Substitutions in a minibinder against a Mycena DUF1279 domain-containing protein

Target, the DUF1279 domain-containing protein from Mycena: MSDPDPAAKNSGITSFQLPPDGLVTTALLWSVIPYGAFVSPAAGSPFLPATQFLHSYVSFKSFKWAFSIMVGLHALESLYTMSLCIKYKASLKTTLAYVATTFFVGLPTWRDLRKRARAQSVIKSD

Starting binder: MSSSFVKFMEKTLLKELAEKASNATEKQKEPIKILAPIVRLIMKEFARMEEDDDDDDDPDDRFFIILKVIFLFFFLMQIIKGIAKK

The two are predicted to dock like this:
């Protein structure tokens, strides 16, 4: 009675799960924005036509601002995910997995974490 | 309908694309055809997250959804305007 039993410890989130959606949007944004911000191919490179195409619509400067904002928003969301993992008593390994995934995927990741935690809480109160 | 901010932003983006398509030169037609389904895909994912009733009136969801959709709106609008200059 004086020590936490394993059942109390198991009331939290015990494993990592990829979010059910948001991965396609993640792939698009993390392909296009960093490419537009940082890829400057030399003449003759096979990447030059794609880079010229992108920059005919959006400048390097605009891509760098978009990249900075994307990183900043996802870092903020990663801090939110950290707080959720602490609240839901996730292990260090599970916390690191969720925080890292939130940095790239963002909002779908911490929404799924919160849904899982709430679903687990309802089951336990039965 | 005030609770559907994401759908309003999607509608605005697609309206702008449709306007540019009606006046499109041959060089503008292909980028517009490529961009429209991308806008729909991205915005539908955010709209689905916005209407999820598991988190009714959660201010954390609304805060992050609004910030990310505003970012996406301005970035996508820049691309649309860049296409129109061609």
């Amino acid at each position: 009675m004086s020590d936490p039993d394993p059942a109390a410890k198991n009331s939290g989130i015990t494993s990592f799960q990829l979010p059910p959606d948001g991965l396609v949007t993640t792939a698009l944004l993390w392909s296009v924005i960093p490419y537009g911000a940082f890829v400057s191919p030399a003449a003759g490179s096979p990447f030059l036509p794609a880079t010229q195409f992108l920059h005919s619509y959006v400048s390097f400067k605009s891509f760098k601002w978009a990249f900075s904002i994307m990183v900043g928003l996802h870092a903020l969301e990663s801090l939110y995910t950290m707080s959720l993992c602490i609240k839901y008593k996730a292990s260090l390994k599970t916390t690191l997995a969720y925080v890292a995934t939130t940095f790239f995927v963002g909002l779908p990741t911490w929404r799924d974490l919160r849904k899982r935690a709430r679903a687990q809480s309802v089951i336990k109160s039965d | 309908m005030s609770s559907s901010f994401v759908k309003f932003m999607e509608k605005t983006l697609l309206k702008e694309l449709a306007e540019k398509a009606s006046n499109a030169t041959e060089k503008q037609k292909e980028p517009i055809k490529i961009l429209a389904p991308i806008v729909r895909l991205i915005m539908k994912e955010f709209a689905r997250m916005e209407e999820d009733d598991d988190d009714d009136d959660d201010p954390d969801d609304r805060f992050f959804i609004i910030l990310k959709v505003i970012f996406l709106f301005f970035f996508l609008m820049q691309i649309i305007k860049g296409i129109a200059k061609k």

All structures and binding changes here are computed predictions, not experimental observations.

The binder's Val6 has no steady target contact, while its Pro31 rests on the target's Tyr57. Do Val6→Thr and Pro31→Val together tend to improve or spoil predicted binding? They tend to spoil it, so the starting design remains the parent, the best design so far. Thr6 also makes no steady contact, and Val31 only grazes Tyr57. Proline's ring may fit the tyrosine better, though neither substitution is tested alone.

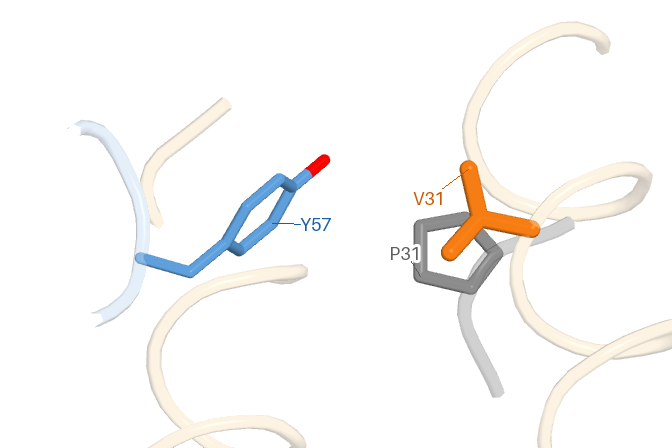
Pro31→Val beside the target's Tyr57, with the old side chain gray, the new one orange and target residues blue. These views use one predicted model apiece and draw its polar contacts as dashes; a bond that most other predictions lack is treated as absent in the text.

In the binder's loop, Asp54 brushes the target's Lys115, and Asp55 forms salt bridges with Arg111 and Arg114. How should the Asp54→Asn, Asp55→Glu variant rank against the parent in predicted binding? About level, and the parent stays. Asn54 skims those arginines and Glu55 has no steady contact, suggesting that these salt bridges contribute little.

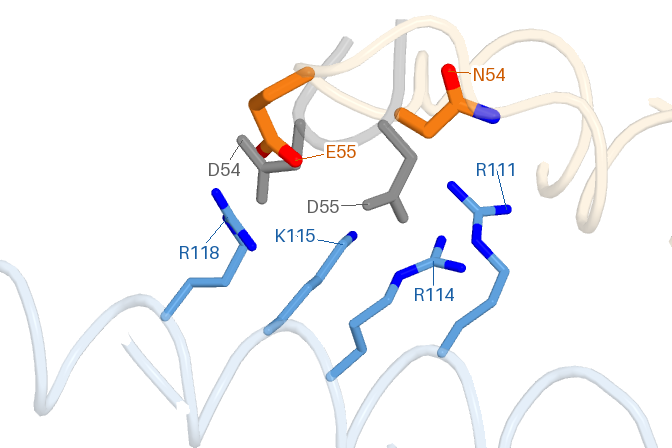
Asp54→Asn and Asp55→Glu near the target's Arg111, Arg114, Lys115 and Arg118.

Leu41, in the binder's second helix, touches the target's Val24. Does Leu41→Tyr make the modelled binder less effective? No, it is about equally effective, and leucine is kept. Tyr41 still touches Val24, so the larger ring apparently fits without adding much.

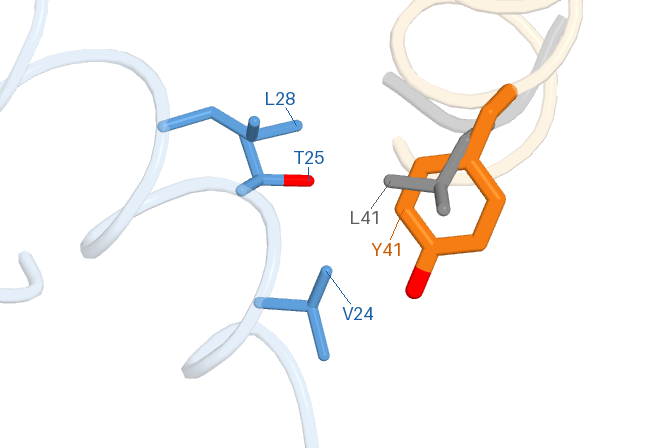
Leu41→Tyr beside the target's Val24, Thr25 and Leu28.

Lys68, in the binder's third helix, forms a salt bridge with the target's Glu77, hydrogen-bonds to His74 and lies against Leu107. Does Lys68→Arg reduce predicted affinity? Yes, it seems to, and lysine stays. The variant cannot be placed reliably on the target. Since arginine keeps the positive charge, the site probably also depends on lysine's reach and compact tip.

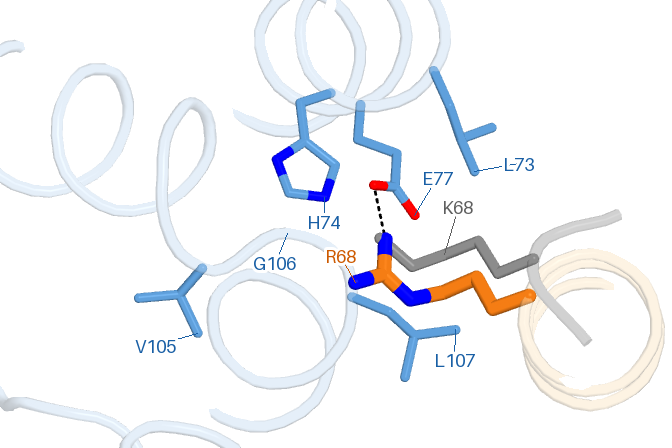
Lys68→Arg among the target's Leu73, His74, Glu77 and Leu107.

The next step alters the same partner of the target's His74 and Glu77. Does Lys68→Leu tend to improve or spoil predicted binding? It spoils it badly and is discarded. Again no dependable bound structure emerges. Leucine can form neither the salt bridge nor the hydrogen bond, and would likely leave those polar target groups unpartnered.

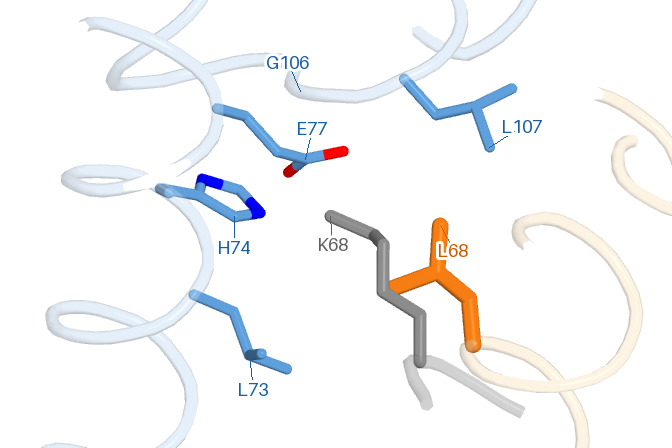
Lys68→Leu near the target's His74, Glu77 and Leu107.

The binder's Asp55 pairs with the target's Arg111 and Arg114, and its Ile79 touches Val58. Where should Asp55→Glu with Ile79→Arg rank in predicted binding? Below the parent, which is retained. Glu55 pairs with Arg114 and Arg118, Arg79 hydrogen-bonds to Ser62 instead of touching Val58, and the second helix loses contacts with Thr25. Glu55 was tolerated in an earlier pair, so the lost hydrophobic contact at 79 is the likelier, though unproven, cause.

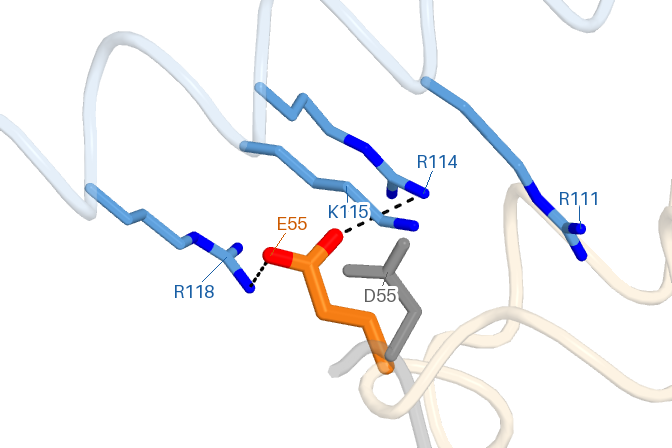
Asp55→Glu near the target's Arg111, Arg114, Lys115 and Arg118.

Asp61, early in the binder's third helix, lies against the target's Trp110 and forms salt bridges with Arg111 and Arg114. Does Asp61→Asn make the modelled binder less effective? No, more effective, and this becomes the parent. Asn61 hydrogen-bonds to Arg111, while the binder's Phe46 and Phe64 reach the target's Leu107 and its Phe71 reaches Met70. A neutral amide may be cheaper to bury here than a charge, letting nearby hydrophobic groups settle closer.

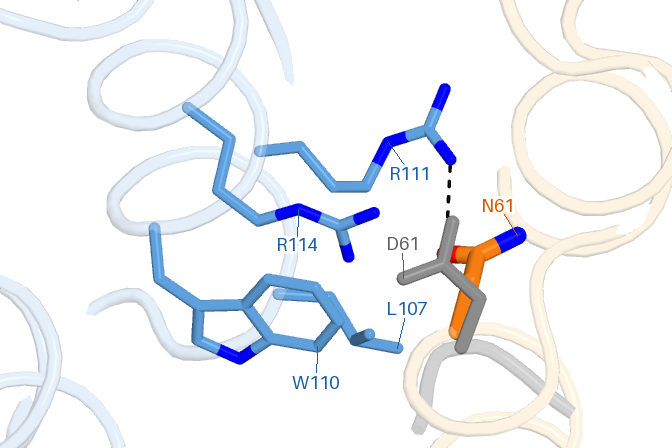
Asp61→Asn among the target's Leu107, Trp110, Arg111 and Arg114.

The binder's Asn61 now bonds to the target's Arg111, and its Phe64 nestles among Leu76, Glu77, Tyr80, Leu107 and Trp110. Do Asn61→Lys and Phe64→Met reduce predicted affinity? Yes, they seem to, and both are dropped. Lys61 touches Arg111 without the hydrogen bond, and Met64 retains only Glu77 and Trp110. Either a positive charge beside arginine or a poorly filled pocket could be responsible.

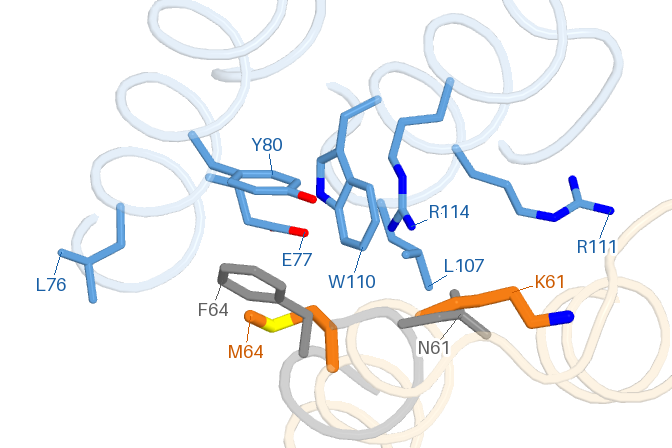
Asn61→Lys and Phe64→Met near the target's Leu76, Glu77, Tyr80, Trp110 and Arg111.

In this parent, Asp52 just grazes the target's Arg111, and Ile83 rests on Tyr57. Do Asp52→Glu and Ile83→Arg tend to improve or spoil predicted binding? They tend to spoil it, so neither is kept. Glu52 gains a salt bridge with Arg111 but approaches the target's like-charged Asp21. Arg83 only brushes Ser56 and Tyr57, and the binder's Lys86 loses Tyr57. Repulsion and looser packing may both contribute.

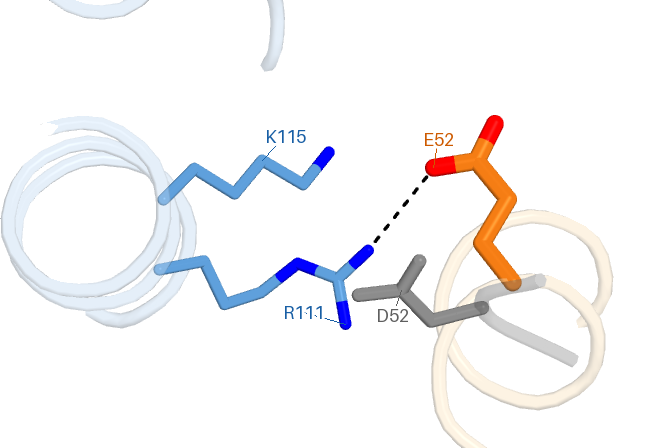
Asp52→Glu near the target's Arg111 and Lys115.

The binder's Asp60 touches and hydrogen-bonds to the target's Tyr80. How should Asp60→Ser rank in predicted binding? Below the parent, so aspartate stays. Ser60 still touches Tyr80, but the hydrogen bond passes to the binder's Asp58, which gives up its salt bridge with the target's Arg114. Serine is probably too short, or too weak an acceptor, to replace the carboxylate.

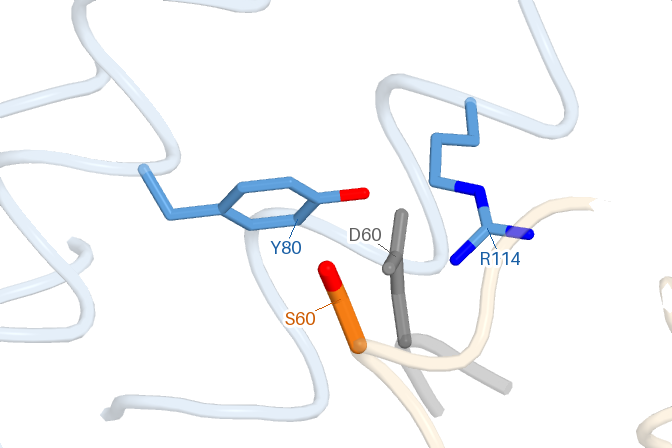
Asp60→Ser near the target's Tyr80 and Arg114.

The binder's Lys68 engages the target's His74 and Glu77, while its Phe75 sits among Ile33, Phe63 and Ala66. Do Lys68→Gln and Phe75→Tyr make the modelled binder less effective? Yes, much less, and the parent stands. The variant's position on the target is uncertain. Glutamine removes the charge facing Glu77, and tyrosine would bring a hydroxyl into a nonpolar patch; either might be costly.

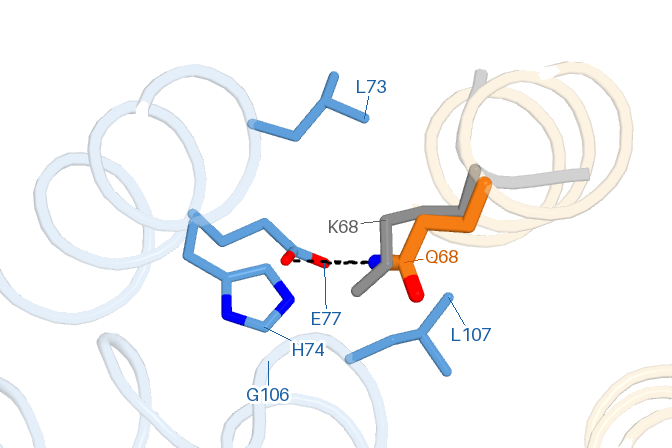
Lys68→Gln near the target's His74, Glu77 and Leu107.

The binder's Met49 lies against the target's Leu107, Pro108 and Arg111, with a backbone hydrogen bond to that arginine, and Phe75 occupies the patch around the target's Phe63. Do Met49→Ile and Phe75→Met reduce predicted affinity? Yes, sharply, and both are discarded. No trustworthy complex is obtained. Branched isoleucine may lack the reach needed at 49, and methionine may fill the patch less well than a ring, but their effects cannot be separated.

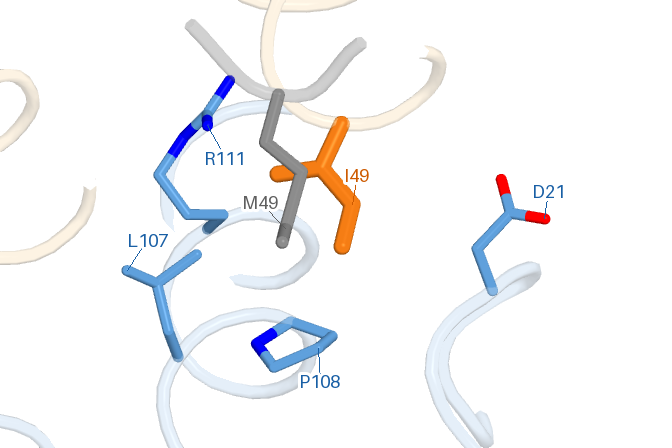
Met49→Ile near the target's Asp21, Leu107, Pro108 and Arg111.

The binder's Ile34 has no steady target contact, whereas Lys68 holds the target's His74 and Glu77. Do Ile34→Phe and Lys68→Ile tend to improve or spoil predicted binding? They tend to spoil it and are not carried forward. Phe34 finds no steady partner, and Ile68 touches only Leu107. Losing lysine's polar bonds is the likely cause, although the contacts do not explain why this pair fares less badly than leucine at 68.

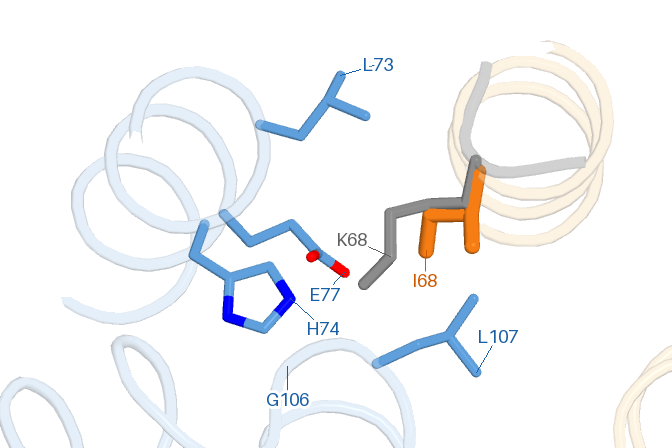
Lys68→Ile near the target's His74, Glu77 and Leu107.

Lys86, the binder's last residue, leans on the target's Tyr57. How should Lys86→Gln rank in predicted binding? Above the parent, which it replaces. Gln86 keeps the Tyr57 contact and adds a hydrogen bond to the backbone of the target's Ser56. Its amide probably helps secure the end of the chain.

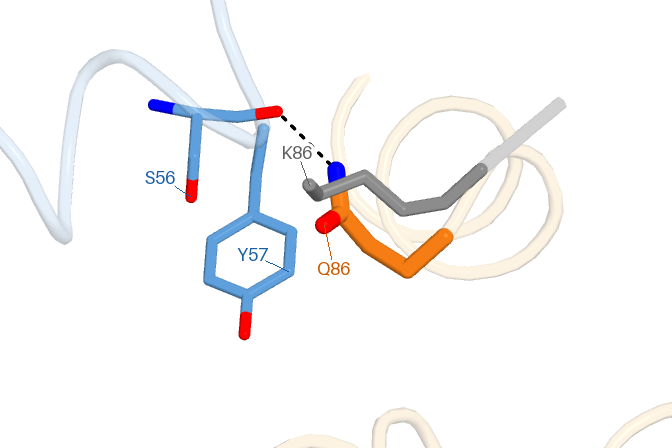
Lys86→Gln beside the target's Ser56 and Tyr57.

The binder's Ile42 touches the target's Thr25, and its Phe74 has no steady contact. Do Ile42→Leu and Phe74→Trp make the modelled binder less effective? No, more effective, and both enter the parent. Leu42 reaches Leu28 as well as Thr25, and Trp74 settles against Trp65 and Ala66. Each adds hydrophobic contact, so either could account for the gain.

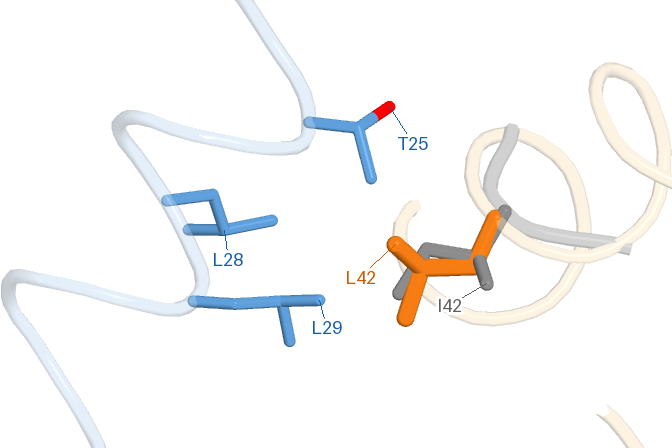
Ile42→Leu beside the target's Thr25, Leu28 and Leu29.

The binder's Met49 still meets the target's Leu107, Pro108 and Arg111, and its new Trp74 meets Trp65 and Ala66. Do Met49→Tyr and Trp74→Leu reduce predicted affinity? No, it seems to increase, and both are carried forward. Tyr49 preserves methionine's contacts and adds a hydrogen bond to the target's Asp21, while Leu74 makes no steady contact. Elsewhere, the binder's Lys27 gains a backbone hydrogen bond to Tyr57. Tyrosine's long, hydroxyl-tipped ring is the plausible source of the gain, though it is not tested alone.

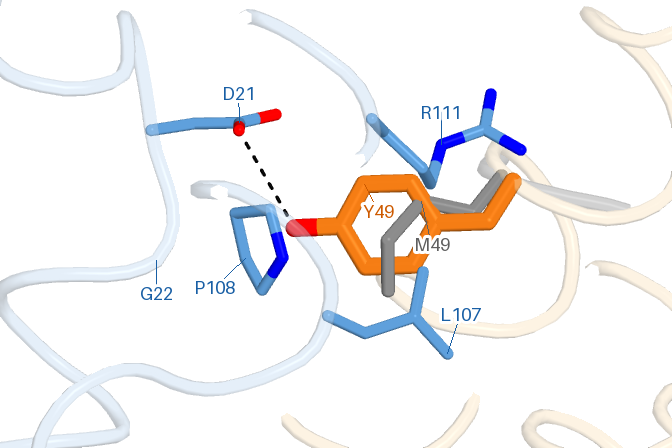
Met49→Tyr among the target's Asp21, Leu107, Pro108 and Arg111.

The binder's Glu45 lies against the target's Thr25 and hydrogen-bonds to it. Does Glu45→Lys tend to improve or spoil predicted binding? It tends to spoil it, so glutamate stays. Lys45 only skims Asp21, Gly22 and Thr25, and the binder's Leu41 and Leu42 also lose Thr25. The glutamate's hydrogen bond probably holds this stretch of helix in place.

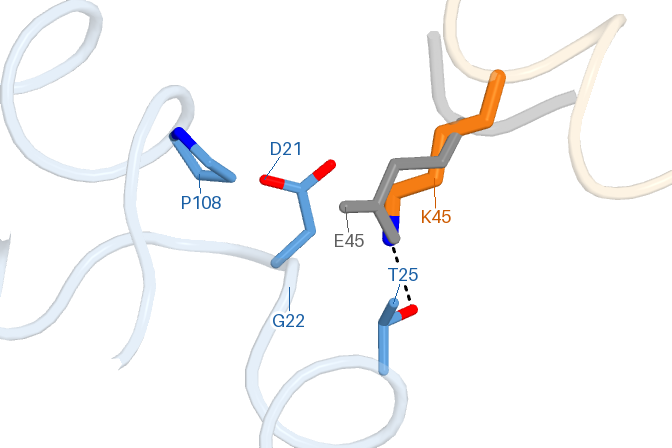
Glu45→Lys near the target's Asp21, Gly22 and Thr25.

The binder's Lys68 remains bonded to the target's His74 and Glu77, and its Gly82 grazes Tyr57. Where should Lys68→Leu with Gly82→Trp rank in predicted binding? Far below the parent, which is unchanged. The variant has no reliable placement. Leucine at 68 was already very damaging alone, so little can be inferred about Trp82.

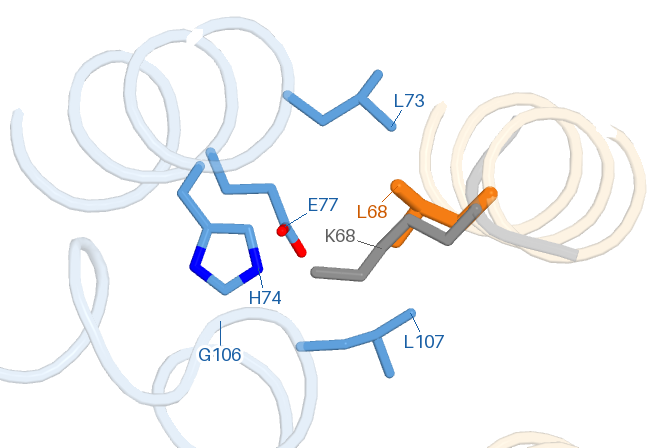
Lys68→Leu near the target's His74, Glu77 and Leu107, with the variant laid onto the earlier design's pose.

The binder's Ala36 has no steady contact, and its Arg48 forms a salt bridge with the target's Asp21. Do Ala36→Ser and Arg48→Gly make the modelled binder less effective? Yes, much less, and neither is kept. Ser36 stays clear of the target, Gly48 merely brushes Arg111, and neighboring contacts with Thr25 fall away. The missing salt bridge is a likely cause, and both new residues may also destabilize the helix.

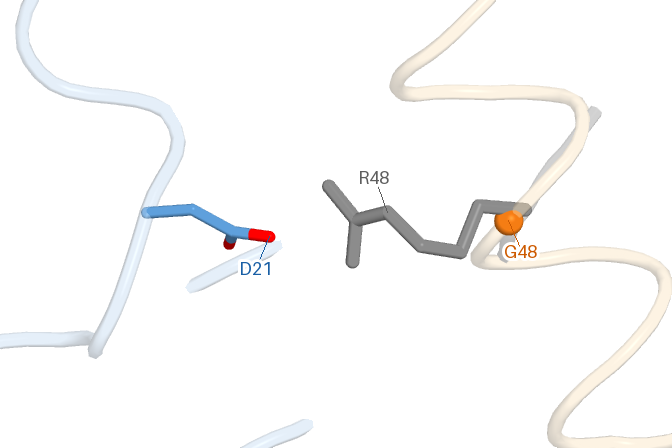
Arg48→Gly near the target's Asp21.

The best design overall differs from the start by Ile42→Leu, Met49→Tyr, Asp61→Asn, Phe74→Leu and Lys86→Gln. It ranks far above the start in predicted binding, and its interface is modelled with confidence.

Final binder: MSSSFVKFMEKTLLKELAEKASNATEKQKEPIKILAPIVRLLMKEFARYEEDDDDDDDPDNRFFIILKVIFLFLFLMQIIKGIAKQ

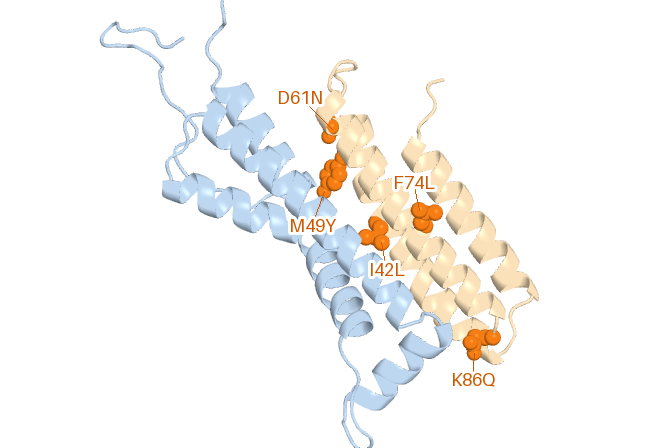
The final complex, with the target pale blue, the binder pale orange and side chains that differ from the start as orange spheres.

Against this target, the predictions favor hydrophobic packing along the binder's second and third helices, held by well-placed polar groups. The clearest preference is for lysine at binder position 68, facing the target's His74 and Glu77; every variant replacing it ranks lower, even the one with arginine. The binder's Phe64 fills the pocket by the target's Tyr80 and Trp110, Phe71 covers Ile69, Met70 and Leu73, and Phe75 meets Ile33 and Phe63. The evidence for keeping rings at 64 and 75 comes only from paired substitutions, and 71 is untested.

The favored polar partners are Glu45 for the target's Thr25, Arg48 and Tyr49 for its Asp21, Asp60 for its Tyr80, neutral Asn61 for its Arg111, and Gln86 for its Ser56 backbone. Nonpolar side chains appear to suit 42, beside the target's Thr25, and 31, 79 and 83, around its Tyr57 and Val58. Binder positions 41, 54, 55 and 74 seem more forgiving.

The predictions argue against lysine at 45, serine at 60 and, less directly, glycine at 48 or arginine at 79 and 83. They also caution against assuming that the target's Arg111 and Arg114 need acidic partners, since trading salt bridges for a neutral hydrogen bond at 61 improves modelled binding.